Engineer: The target is an archaeal DUF2100 domain-containing protein.

Target sequence: MPFSLSSDDVRKISSAINALLTVWSIIRASAPRLVLRGREEEEFVEKLLLAQRSLSDLLSIIGFSLRKNELNNVLSGLNPSETLLLVVSPSFMRRLVGAGVPRERVIAIGGPLSAEDAKELSPRLPEEAVRGVEARLQSFWRELERKVRGIRTVLLILEKSGRVDELIAKRASVISEKFGVNVKIAYLSNLEDPCVDALSRFFKGE

Starting minibinder: SSFLKILLSFVRQMKKILRIYMSQLYKKILKAAASSSSSDDDDDEKEIKELIAKMKTFAKNYKKLDKLEFDIEKFMS

Analyst: All structures and outcomes here are computed predictions, with no binding measured.

Engineer: What does M14I+Y21W+K28M do to the starting binder?

Analyst: It is predicted to be neutral and is not kept. M14 rests against target L55 and L58, whereas I14 only grazes target A16, L20 and L55. W21 adds target I61 but loses the tyrosine's hydrogen bond to the backbone of target L58, and M28 trades target M1 for P2 and F3. Gains and losses may cancel.

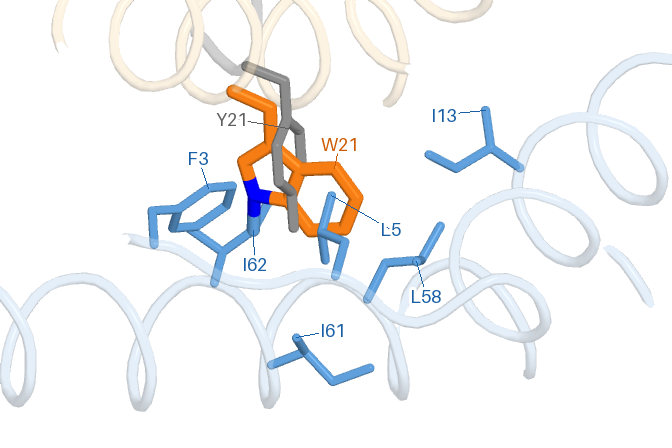
Y21W near target F3, L5, I13, L58, I61 and I62, with the old side chain gray, the new one orange and target residues blue. The close-ups each come from a single predicted structure, whose polar contacts are dashed; only those that persist from model to model count as bonds in the text.

Engineer: How about F58M+L65K?

Analyst: This mutant is a far poorer predicted binder and cannot be placed reliably on the target. In the starting design, F58 meets target L5 and I13, and L65 meets target I17. A charge beside that isoleucine may be costly, but the two mutations cannot be separated.

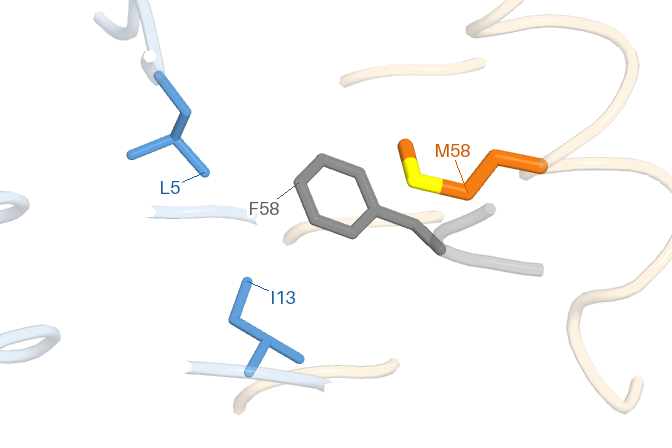
F58M overlaid on the earlier design's pose, with target L5 and I13.

Engineer: And L7K+K64Y?

Analyst: The pair is predicted to be strongly deleterious, leaving the binding arrangement uncertain. Binder L7, on the first helix, nestles among target L20, V23, W24 and I27, while binder K64 lies against target I17. Burying lysine in that hydrophobic patch is a plausible cause, though Y64 could contribute.

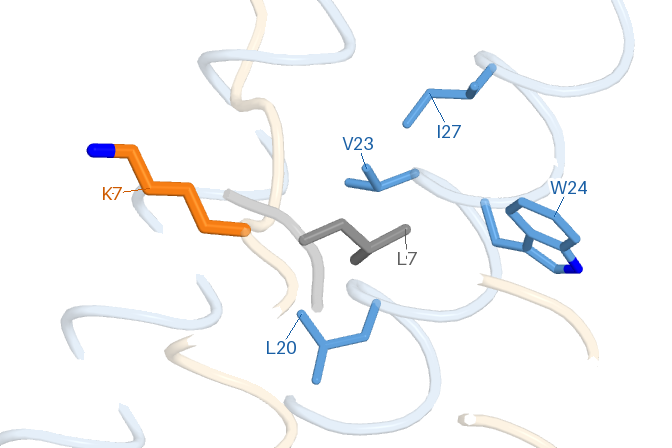
L7K superimposed on the earlier design's pose, among target L20, V23, W24 and I27.

Engineer: What happens with F75R alone?

Analyst: It gives a poorer predicted binder, so the starting design stays. Near the end of the second helix, F75 sits against target W24 and L34, but arginine only brushes target W24 and A31. A nonpolar ring seems to suit this surface better than a flexible, charged chain.

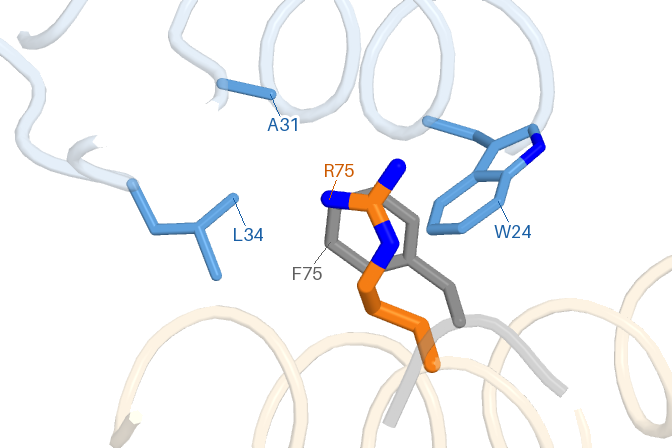
F75R beside target W24, A31 and L34.

Engineer: What about M14Y?

Analyst: It is predicted to be beneficial, and this mutant becomes the best design so far. Where methionine touches target L55 and L58, tyrosine lies against target A16, L20, A51 and L55 and hydrogen-bonds to the backbone of A51 and L55. A ring that fills nonpolar space while anchoring its hydroxyl probably outweighs the contact lost between binder L18 and target I13.

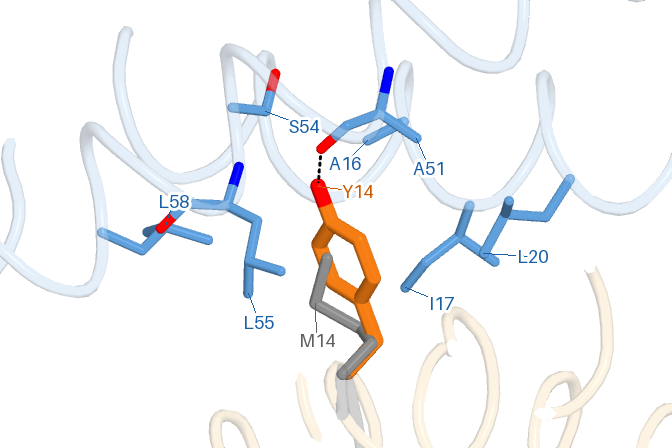
M14Y among target A16, L20, A51, L55 and L58.

Engineer: With Y14 in place, what does F3L+Y21F do?

Analyst: The result is a better predicted binder, and both mutations are carried forward. Binder L3 still meets target I27, L36 and F44. F21 gives up the backbone hydrogen bond to target L58 but adds target I13 and I61, which suggests this hydrophobic site needs no hydroxyl. Binder K28 also gains a hydrogen bond to the backbone of target F3. Neither mutation can be credited alone.

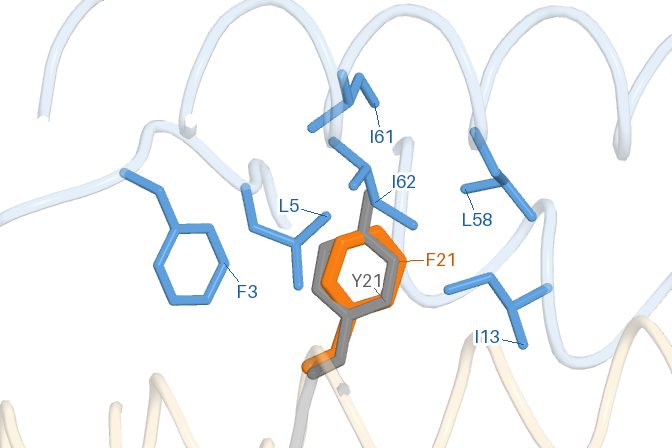
Y21F surrounded by target F3, L5, I13, L58, I61 and I62.

Engineer: How does Y14K+L18V+I72F fare?

Analyst: It is predicted to be severely deleterious, and no dependable complex emerges. In the best design so far, L18 touches target I13 and I72 touches target W24. Replacing the anchored Y14 ring with a charge among target leucines is a likely problem, although the other mutations may matter too.

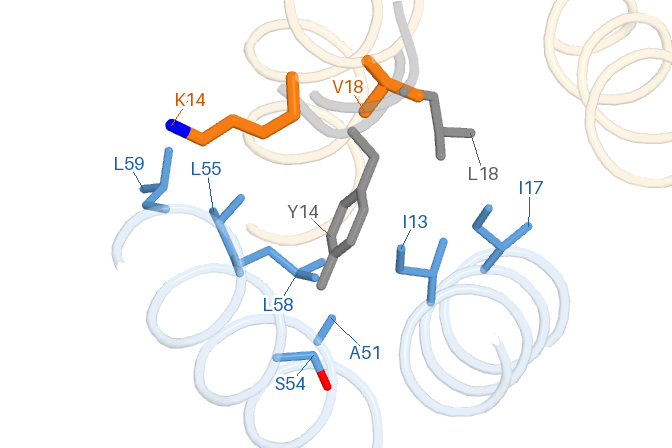
Y14K and L18V laid onto the earlier design's pose, near target I13, A51, L55 and L58.

Engineer: What is the effect of K54M?

Analyst: The prediction is neutral, so K54 stays. Methionine loses the hydrogen bond to the backbone of target L5 but leans against that residue and still touches target V10. Nonpolar contact may make up for the bond.

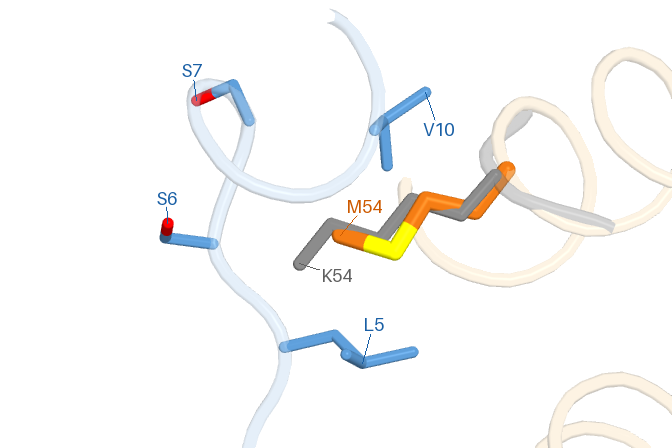
K54M next to target L5, S6, S7 and V10.

Engineer: And L7K+Q13P?

Analyst: This is a much poorer predicted binder, with no trustworthy placement. Binder Q13 normally touches target L55, and proline there could disrupt the first helix. Both mutants containing L7K fare badly, which suggests that the patch around target L20 and V23 disfavors charge, though neither isolates that mutation.

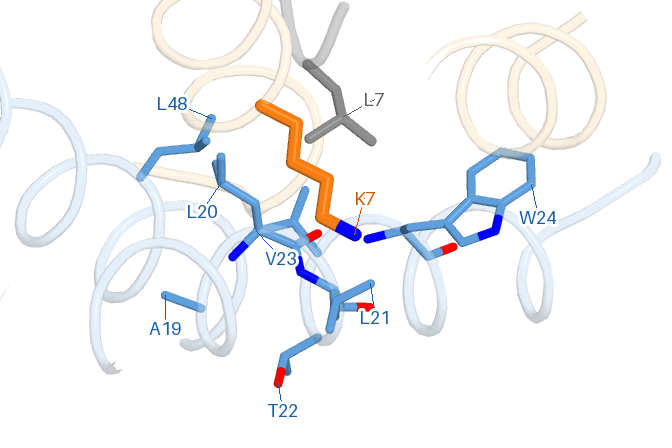
L7K mapped onto the earlier design's pose, near target L20, V23, W24 and L48.

Engineer: Does Q24D change anything?

Analyst: It is predicted to be neutral and is not adopted. Aspartate keeps the contact with target F3, hydrogen-bonds to its backbone and reaches target P2, while binder L25 loses target F3. An extra bond may be worth little so near the target's potentially mobile chain end.

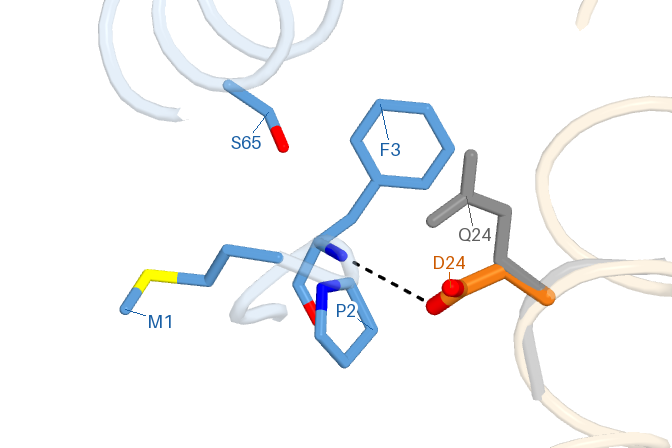
Q24D with target M1, P2, F3 and S65.

Engineer: What about F10I+K54R+F75W?

Analyst: Together they are predicted to be deleterious. The smaller I10 keeps target L20 and L48 but loses A51 and Q52. R54 makes the same contacts as lysine, and W75 stays on target W24 while trading L34 for R28 and A31. Binder L3 and L7 also lose contacts, so the first helix may sit less snugly, but no single mutation can be blamed.

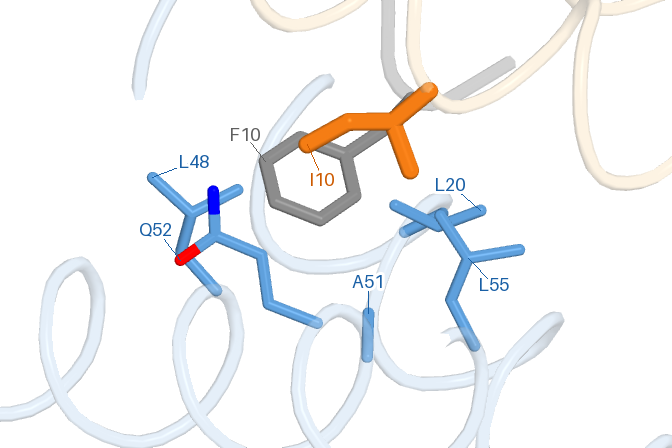
F10I facing target L20, L48, A51, Q52 and L55.

Engineer: How does D71T compare?

Analyst: It is an equally good predicted binder, and D71 remains. Both side chains rest against target W24, so the negative charge appears unnecessary there.

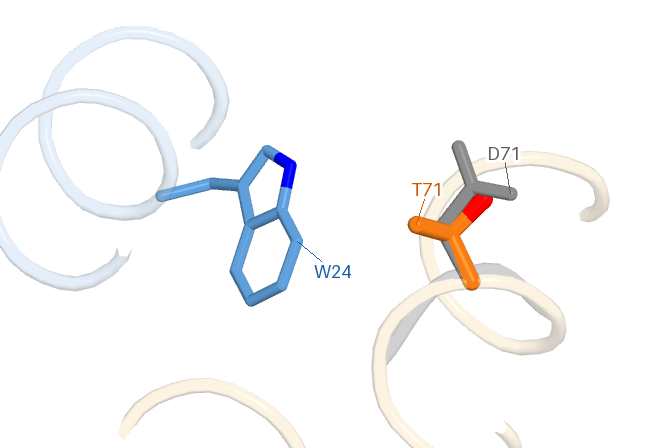
D71T alongside target W24.

Engineer: And L68W?

Analyst: That mutation is predicted to be deleterious. Leucine fits against target L20, L21 and W24, whereas tryptophan gains target I17 and loses W24. Binder D71 also loses target W24, Y14 loses its packing against target A51, and N61 loses a hydrogen bond to target S14. The bulky ring may push its neighbors out of position.

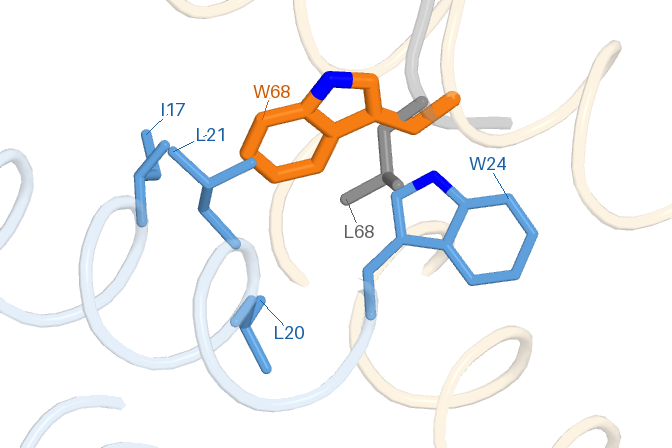
L68W among target I17, L20, L21 and W24.

Engineer: What does L7W+Q13A do?

Analyst: It makes a far poorer predicted binder and is set aside. W7 reaches target L48 and hydrogen-bonds to the backbone of target L20, but leaves target W24. Binder L3 loses target I27, and binder F10 loses target L20. Since A13 still touches target L55, crowding by tryptophan is the likelier explanation, though it is not isolated.

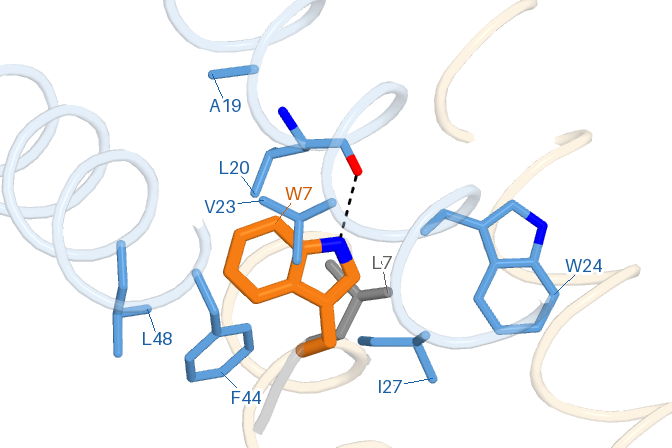
L7W amid target L20, V23, W24, I27 and L48.

Engineer: What about L3M+F58L+N61D?

Analyst: The combination is predicted to be beneficial and becomes the best design so far. M3 keeps target I27, L36 and F44 and adds L34. Binder L58 holds target I13 but gives up L5 and V10. D61 retains the hydrogen bond to target S14 and the contact with target I17, and now also packs against S14. Elsewhere, binder L7 loses target I27 and binder L25 loses target F3. Methionine's reach may help, but these mixed changes do not clearly explain the gain.

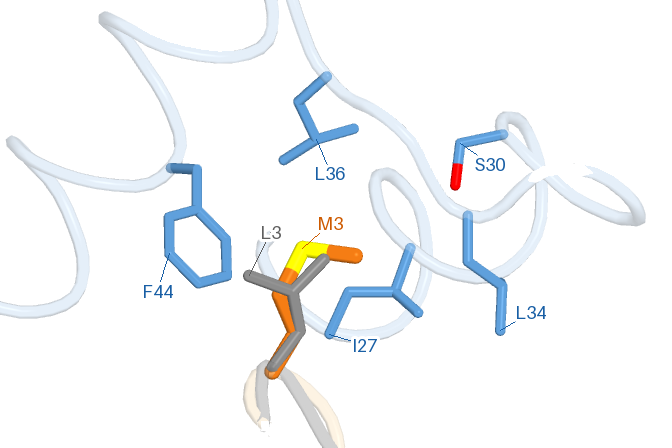
L3M near target I27, S30, L34, L36 and F44.

Engineer: Which design is best overall?

Analyst: The one carrying F3M+M14Y+Y21F+F58L+N61D, a far better predicted binder than the start, with a confidently modelled interface.

Final sequence: SSMLKILLSFVRQYKKILRIFMSQLYKKILKAAASSSSSDDDDDEKEIKELIAKMKTLAKDYKKLDKLEFDIEKFMS

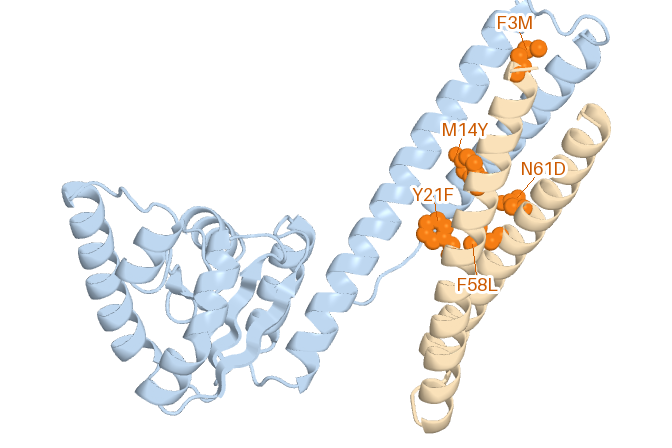
The whole final complex, with the target pale blue, the binder pale orange and side chains that differ from the start as orange spheres.

Engineer: So what does this target want from a binder?

Analyst: The predictions favor well-fitted hydrophobic side chains along both helices. On the first, that means methionine or leucine at position 3 against target I27, L36 and F44, leucine at 7 against target L20, V23 and W24, and phenylalanine at 10 spanning target L20, L48 and A51. Tyrosine at 14 has the clearest support, combining packing with hydrogen bonds to the target backbone. Phenylalanine at 21 suits the cluster around target F3, L5 and I62.

On the second helix, they favor leucine at 68 and phenylalanine at 75, which join binder I72 around target W24, and they accommodate a short polar residue at 61 beside target S14. Binder positions 24, 54 and 71 tolerate the single mutations tried, so a hydrogen bond gained or lost need not matter.

They disfavor arginine at 75 and tryptophan at 68. Less certainly, because these occur only in combinations, they also argue against lysine at 7, 14 or 65, tryptophan at 7, a smaller side chain at 10 and proline within the first helix.